Q: A tryptophan sits among the acidic residues of this site on VacJ. What does an antibody Fv need to fit there?

The target sequence is: MKLLNRSALSVKPTQAFVDWINSLEPTVGEDDLTLDDVERESTVYLIPEMDTPEALAAYVRERHLDLLETELRGWEEDSRQWPEPLDWALFEQFLIVEHSYLALDLDDEVPMEISEIDDELLLETDED

The starting Fv is: VH: QITLKESGPTLVKPTQTLTLTCTVSGFFFLRANYHWIRQPPGKALEWLGVIYVLDTTYYNAAFMSRLTITKDNSKNQVVLTMNNMDPVDTATYYCARSQLKKGYFNYWGQGTLVTVSS VL: DIQMTQSPSSLSASVGDRVTITCKASQDISSSLAWYQQKPGKAPKLLIYDASTRFTGVPDRFSGSGYGTDFTFTISSLQPEDIATYFCQQYKSFPLTFGQGTKLEIK

Predicted complex (target, then binder):
Amino acid sequence: MKLLNRSALSVKPTQAFVDWINSLEPTVGEDDLTLDDVERESTVYLIPEMDTPEALAAYVRERHLDLLETELRGWEEDSRQWPEPLDWALFEQFLIVEHSYLALDLDDEVPMEISEIDDELLLETDED
Amino acid sequence: QITLKESGPTLVKPTQTLTLTCTVSGFFFLRANYHWIRQPPGKALEWLGVIYVLDTTYYNAAFMSRLTITKDNSKNQVVLTMNNMDPVDTATYYCARSQLKKGYFNYWGQGTLVTVSS
Amino acid sequence: DIQMTQSPSSLSASVGDRVTITCKASQDISSSLAWYQQKPGKAPKLLIYDASTRFTGVPDRFSGSGYGTDFTFTISSLQPEDIATYFCQQYKSFPLTFGQGTKLEIK
Repeated sequence: MKLLNRSALSVKPTQAFVDWINSLEPTVGEDDLTLDDVERESTVYLIPEMDTPEALAAYVRERHLDLLETELRGWEEDSRQWPEPLDWALFEQFLIVEHSYLALDLDDEVPMEISEIDDELLLETDED
Repeated sequence: QITLKESGPTLVKPTQTLTLTCTVSGFFFLRANYHWIRQPPGKALEWLGVIYVLDTTYYNAAFMSRLTITKDNSKNQVVLTMNNMDPVDTATYYCARSQLKKGYFNYWGQGTLVTVSS
Repeated sequence: DIQMTQSPSSLSASVGDRVTITCKASQDISSSLAWYQQKPGKAPKLLIYDASTRFTGVPDRFSGSGYGTDFTFTISSLQPEDIATYFCQQYKSFPLTFGQGTKLEIK
């Protein structure tokens, strides 16, 4: 068991978030999702360890658009289909954040590996 | 941000069952729909079917009697099983990803050529 | 099943030329049409969906238009890296169906 130098945010959807997902135009035979369905796919974000509740609140306030956009993009990549505006009010309406100070890695044998998240399948003509 | 890679046998004998695995890496495996599509040599692409976020499937009627698509969420894998292979089933097989409620494919695997012959 | 017919099947053009490819559906698909680019030995890439909407990161020289049964894909000023096969796909109804593709070469 390995101790991480990170804490965790568990980001859960609200019913409002689920209602937005279900407002997207369905394909043939595709059913609407429930809150339980969407919660099953929830994301955990590793964050720096915070000394105080005030520091945590400030961190979440600073990063709330990053969290909101990540969650929206996971269900709809076309940002024109996202609700507007993207702000703190929408973040609070759509997402519930739960904090866990302690994060442990249960894998005793394989070191944690880190990969970049990028759009590797975008057109090759956009390379620098 | 998402890559798909098809794996499985490249040579299959007539009447055998083909099993292909699509391994998906990257972001949000479980928030999308996955499709299998094939292209016979020199012919247009043929859509085989889809597995939805909640594991419901929909198959092209031309193949549905011998086609099964499943997911293994613990391994981020989508599996195609196609029974009773015939030489006319020789094709490049692709897996592809569509976001929820979309009918177009924002990510594709590179494809794997499956040859059906004696 | 909805058949998708592309024209031409192949074409050669010079850098800087305007290139036009057409796709015709056997029945009304409204705007439920996508265009893809595929280079040899590589995965297809989405360029256009909803007949005219560019996918994220797609250069402005790529455009699409049409509604119903007749659709057009245009490259406004052909670049050397645009050598590929291009194909359309309808998603109005299952089974999803594809055009046979247009192979684009540069003179």

A: That is target W75, with each chain numbered sequentially. Heavy-chain R31 and L100 rest against it, and the heavy-chain CDR3 loop also reaches target E30, D32, E76 and E77. All structures and binding effects here are computed, with none measured.

Q: What does heavy-chain L30I do?

A: The calculation is indifferent. Leucine and isoleucine at this CDR1 position both lie against target E41, and the starting Fv remains the working design.

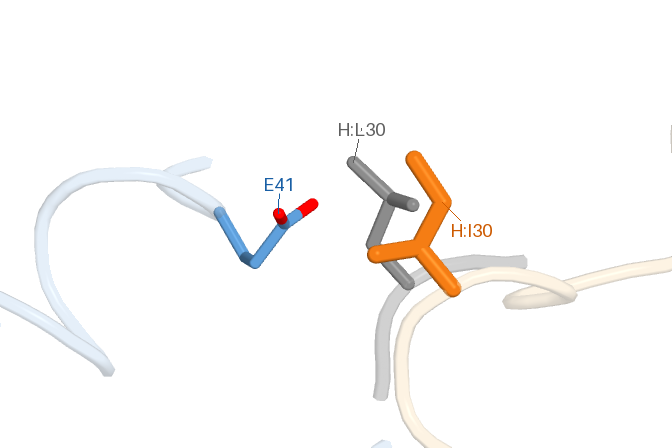
Heavy-chain L30I beside target E41, with the old side chain gray, the new one orange and the target blue. Dashes in these pictures mark polar contacts in a single prediction; some don't hold up in repeat predictions, and the text doesn't count them.

Q: And heavy-chain Y52G, in CDR2?

A: It comes out about even and is not kept. Removing the ring ends its packing with target E30, while the backbone of heavy-chain K101 gains a hydrogen bond to target T27. The tyrosine seems dispensable.

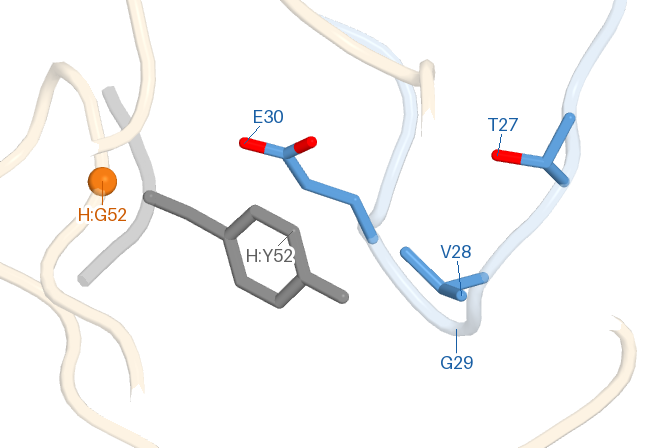
Heavy-chain Y52G with target T27, V28, G29 and E30.

Q: What about heavy-chain Q99Y/K101F, in CDR3?

A: The pair is disfavored by the calculation. Heavy-chain Q99 hydrogen-bonds to the backbone of target R73 and E77, and heavy-chain K101 forms a salt bridge with target D32. Neither aromatic replacement can be placed reliably, and this design cannot separate their effects.

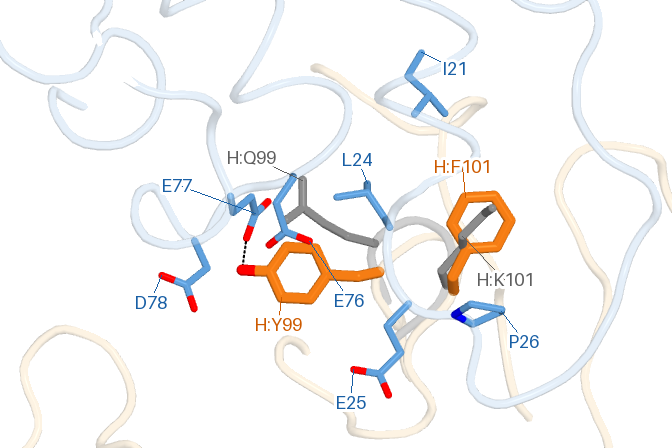
Heavy-chain Q99Y/K101F with target L24, P26, E76 and E77.

Q: How does light-chain T53V fare?

A: It is neither favored nor disfavored, so threonine stays. Valine turns this CDR2 position's glancing contact with target R80 into packing, without a predicted benefit.

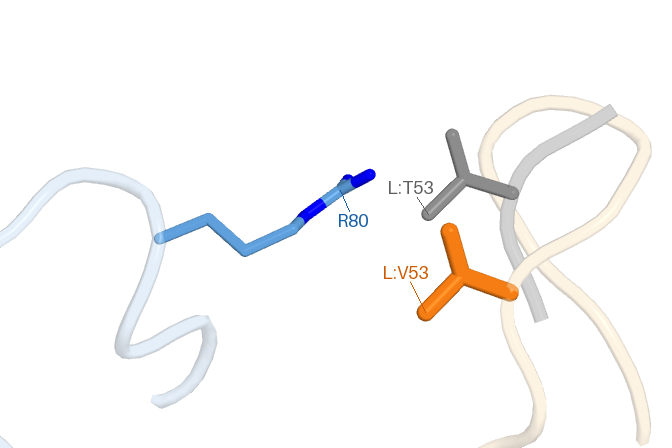
Light-chain T53V beside target R80.

Q: What happens with heavy-chain N33L, in CDR1?

A: The calculation has no preference, and asparagine stays. Its hydrogen bond to target E30 disappears with the edit, as does the one from the heavy-chain K101 backbone. The Fv shifts and heavy-chain Q1 gains a hydrogen bond to target E120, which may compensate.

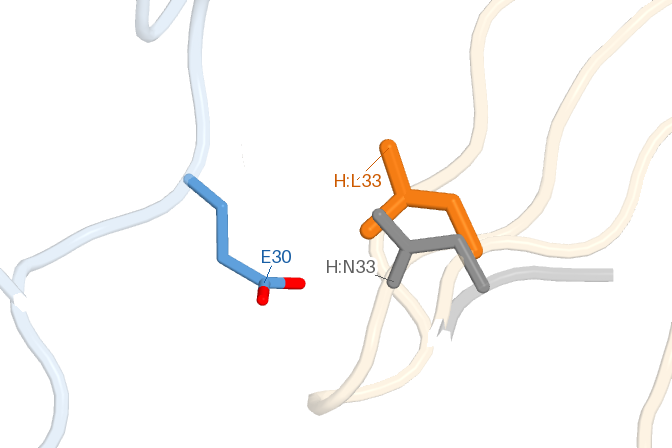
Heavy-chain N33L near target E30.

Q: And heavy-chain K101L?

A: This design is disfavored. Lysine lies along target L24, P26 and E30 and pairs with target D32, whereas leucine's placement is uncertain. Leucine offers hydrocarbon without a charged tip, which suggests that packing alone is insufficient.

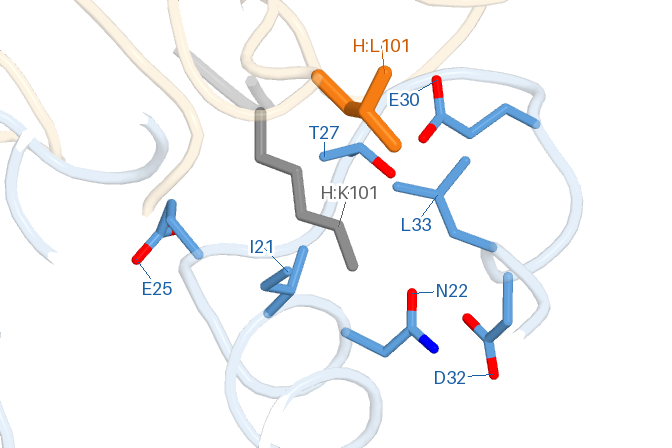
Heavy-chain K101L with target I21, N22, E30 and D32.

Q: What about light-chain Y49F, in the framework?

A: It ranks level with the working design and is set aside. Without the hydroxyl, hydrogen bonds to target D78 and R80 give way to packing against that aspartate. A new backbone hydrogen bond from heavy-chain L30 to target E41 may offset the loss.

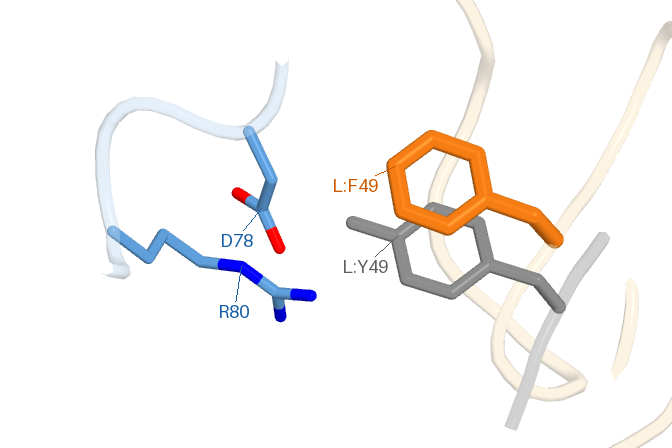
Light-chain Y49F with target D78 and R80.

Q: How does heavy-chain Q99K compare?

A: The calculation disfavors it. Glutamine bonds to the target backbone and packs against target E76 and E77, but lysine gets no dependable placement. Despite the acidic neighbors, the amide's fit probably matters more than a positive charge.

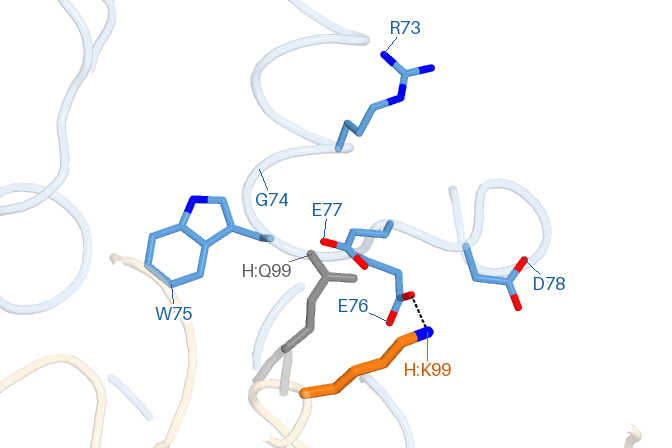
Heavy-chain Q99K with target R73 through D78.

Q: And heavy-chain K101T?

A: It too is disfavored by the calculation, so lysine stays. Where threonine would sit is unclear. Like leucine and phenylalanine, it cannot form the salt bridge to target D32, a plausible common cause.

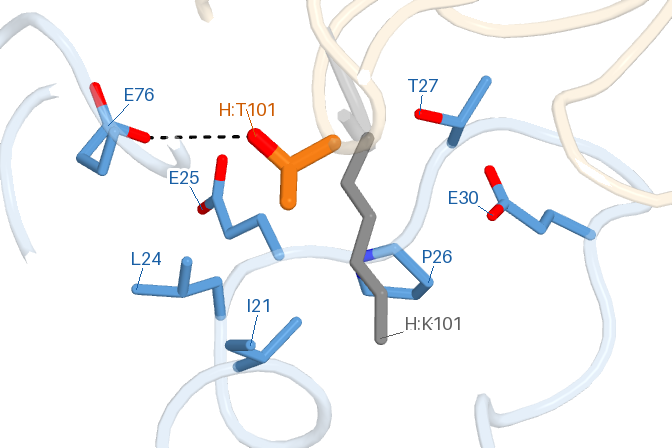
Heavy-chain K101T with target L24, P26, T27 and E30.

Q: What comes of heavy-chain L54W/K102H?

A: Together they make no appreciable difference, and neither is kept. In CDR2, tryptophan retains leucine's contacts with target L33 and D37 and adds target R40. In CDR3, histidine replaces a salt bridge to target E76 with a hydrogen bond. The Fv shifts, trading other contacts, so gains and losses may cancel.

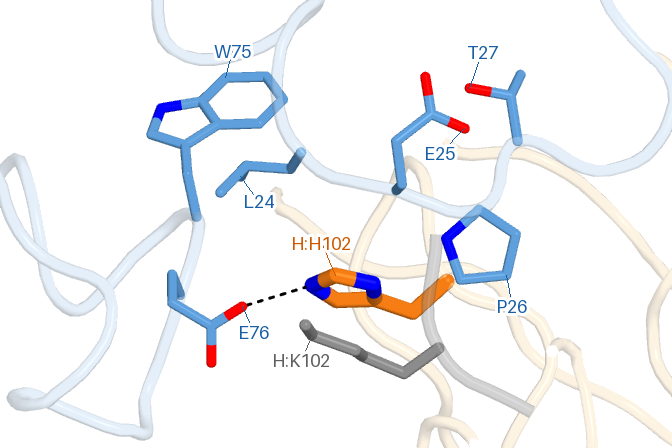
Heavy-chain K102H with target P26, T27, W75 and E76.

Q: What about heavy-chain N33E?

A: The result is a tie, leaving the working design unchanged. Glutamate loses the hydrogen bond to target E30 and finds no lasting partner, while heavy-chain L100 exchanges target W75 for I21. As with leucine here, asparagine's bond appears expendable.

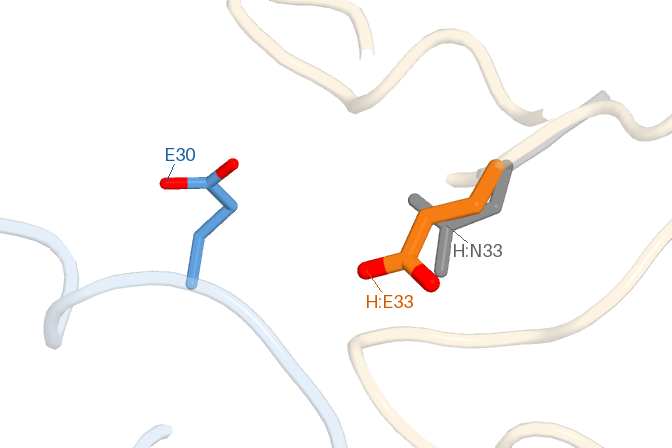
Heavy-chain N33E near target E30.

Q: And heavy-chain L30G?

A: It is favored by the calculation and becomes the working design. Leucine packs against target E41, which glycine only grazes, so the contacts do not explain the gain. Since isoleucine changes little, the loop may benefit from less bulk or more backbone freedom.

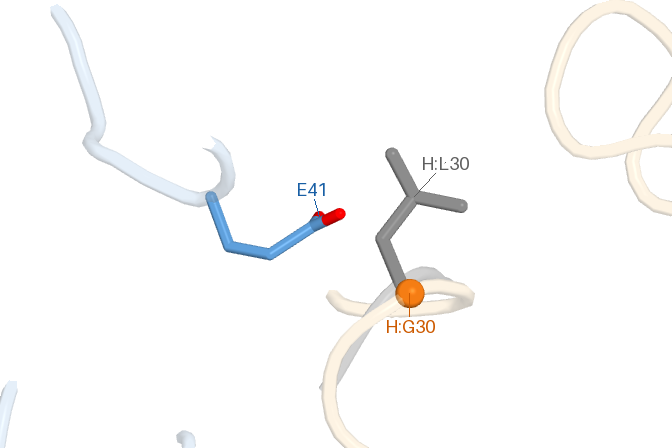
Heavy-chain L30G beside target E41.

Q: What does heavy-chain Y52N/L100E do on that background?

A: The calculation favors the pair, and both edits join the working design. Before the change, tyrosine bonds to the backbone of target V28 and packs against target G29 and E30; asparagine merely brushes E30. Glutamate keeps leucine's contact with target W75 and adds target L33, but brings its negative charge near target E30.

Elsewhere, heavy-chain F28 gains packing with target T70, heavy-chain K101 bonds to the backbone of target D31, and the heavy-chain G103 backbone bonds to target T27. These may outweigh the repulsion, though neither edit can be credited alone.

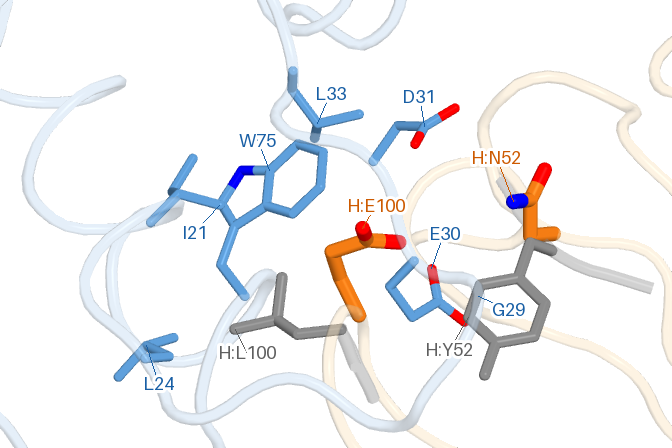
Heavy-chain Y52N/L100E with target G29, E30, L33 and W75.

Q: How about heavy-chain F28L, in CDR1?

A: That edit is disfavored, and phenylalanine stays. Its ring covers T70 and G74 on a target helix, while leucine hardly reaches G74. Heavy-chain R31 gains a backbone hydrogen bond to target E41, apparently too little to compensate. A broad ring probably suits the flat patch that glycine leaves on a helix.

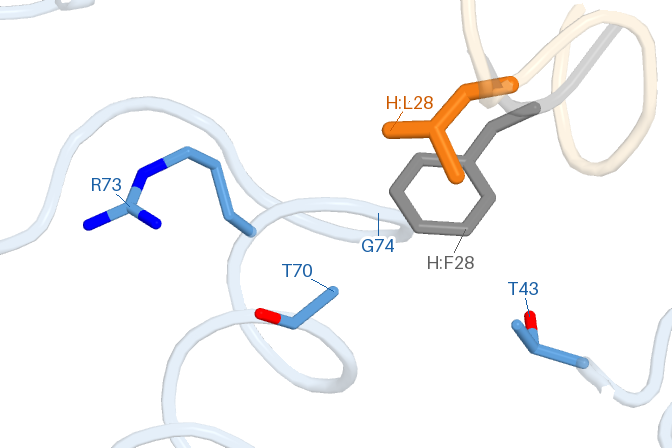
Heavy-chain F28L with target T43, T70, R73 and G74.

Q: And heavy-chain E100Y?

A: It is strongly favored by the calculation and enters the working design. Tyrosine keeps the contacts with target L33 and W75, adds packing with target I21 and E30, and hydrogen-bonds to the backbone of target D31. The likely explanation is that it removes the repulsion with E30 while filling a partly hydrophobic pocket.

The neighbors adjust too. Heavy-chain Q99 now touches target W75, and heavy-chain N52 and K101 bond to the backbone of target G29 and N22, respectively. Hydrogen bonds from heavy-chain K101, G103 and Y107 to target D31, T27 and E77, in that order, are lost.

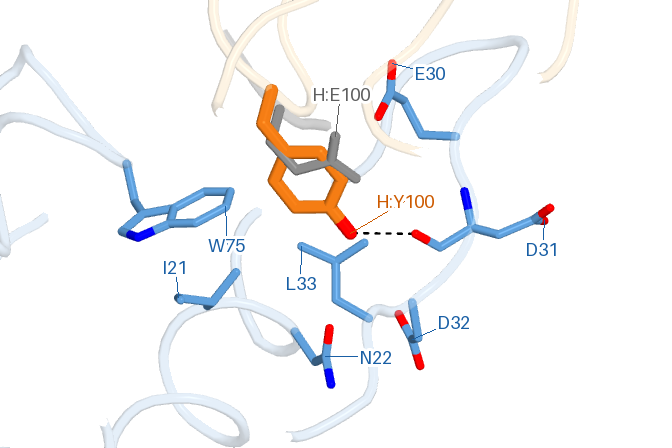
Heavy-chain E100Y with target I21, E30, D31, L33 and W75.

Q: What does light-chain L96I do, in CDR3?

A: The prediction scarcely moves, so leucine stays. Its faint contact with target V28 goes with the edit, as does the hydrogen bond from light-chain Y49 to target D78. Neither seems to contribute much.

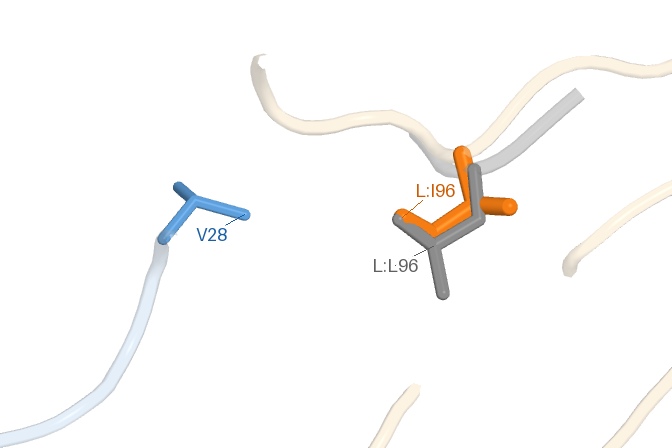
Light-chain L96I near target V28.

Q: Which design is best overall?

A: The one carrying heavy-chain L30G/Y52N/L100Y. The calculation favors it over the start by a large margin, and its interface is predicted with confidence.

Its sequence is: VH: QITLKESGPTLVKPTQTLTLTCTVSGFFFGRANYHWIRQPPGKALEWLGVINVLDTTYYNAAFMSRLTITKDNSKNQVVLTMNNMDPVDTATYYCARSQYKKGYFNYWGQGTLVTVSS VL: DIQMTQSPSSLSASVGDRVTITCKASQDISSSLAWYQQKPGKAPKLLIYDASTRFTGVPDRFSGSGYGTDFTFTISSLQPEDIATYFCQQYKSFPLTFGQGTKLEIK

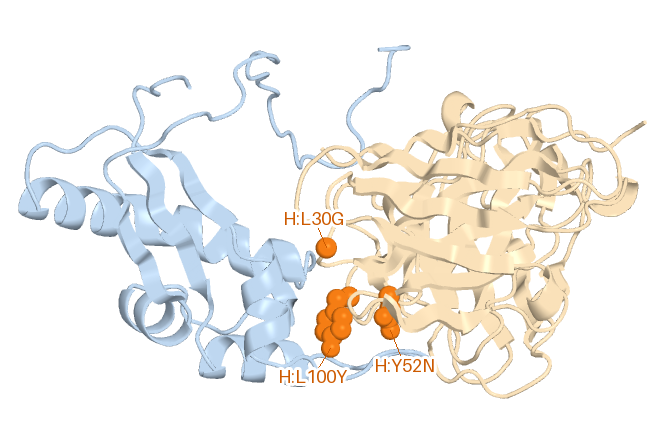
The whole final complex, with VacJ pale blue, the Fv pale orange and the side chains that differ from the start as orange spheres.

Q: So what does this target want from a binder?

A: The predictions favor an interface centered on heavy-chain CDR3. They prefer tyrosine at heavy-chain 100, with its ring among target I21, L33 and W75 and a hydrogen bond to the backbone. On either side, heavy-chain Q99 supplies an amide for the target backbone, and heavy-chain K101 a long, positive side chain for target D32.

In heavy-chain CDR1, they favor an aromatic ring at 28 and glycine at 30. Heavy-chain N52 is supported only as part of a pair. Heavy-chain R31 and R97 form salt bridges with target E71 and E77, though no edit tests them. Heavy-chain 33 and the sampled light-chain positions appear tolerant.

The predictions argue against replacing heavy-chain K101 with an uncharged residue, shrinking heavy-chain F28, or leaving an acid at heavy-chain 100 where tyrosine fits. Acidic as this site is, they also argue against trading the amide of heavy-chain Q99 for a positive charge.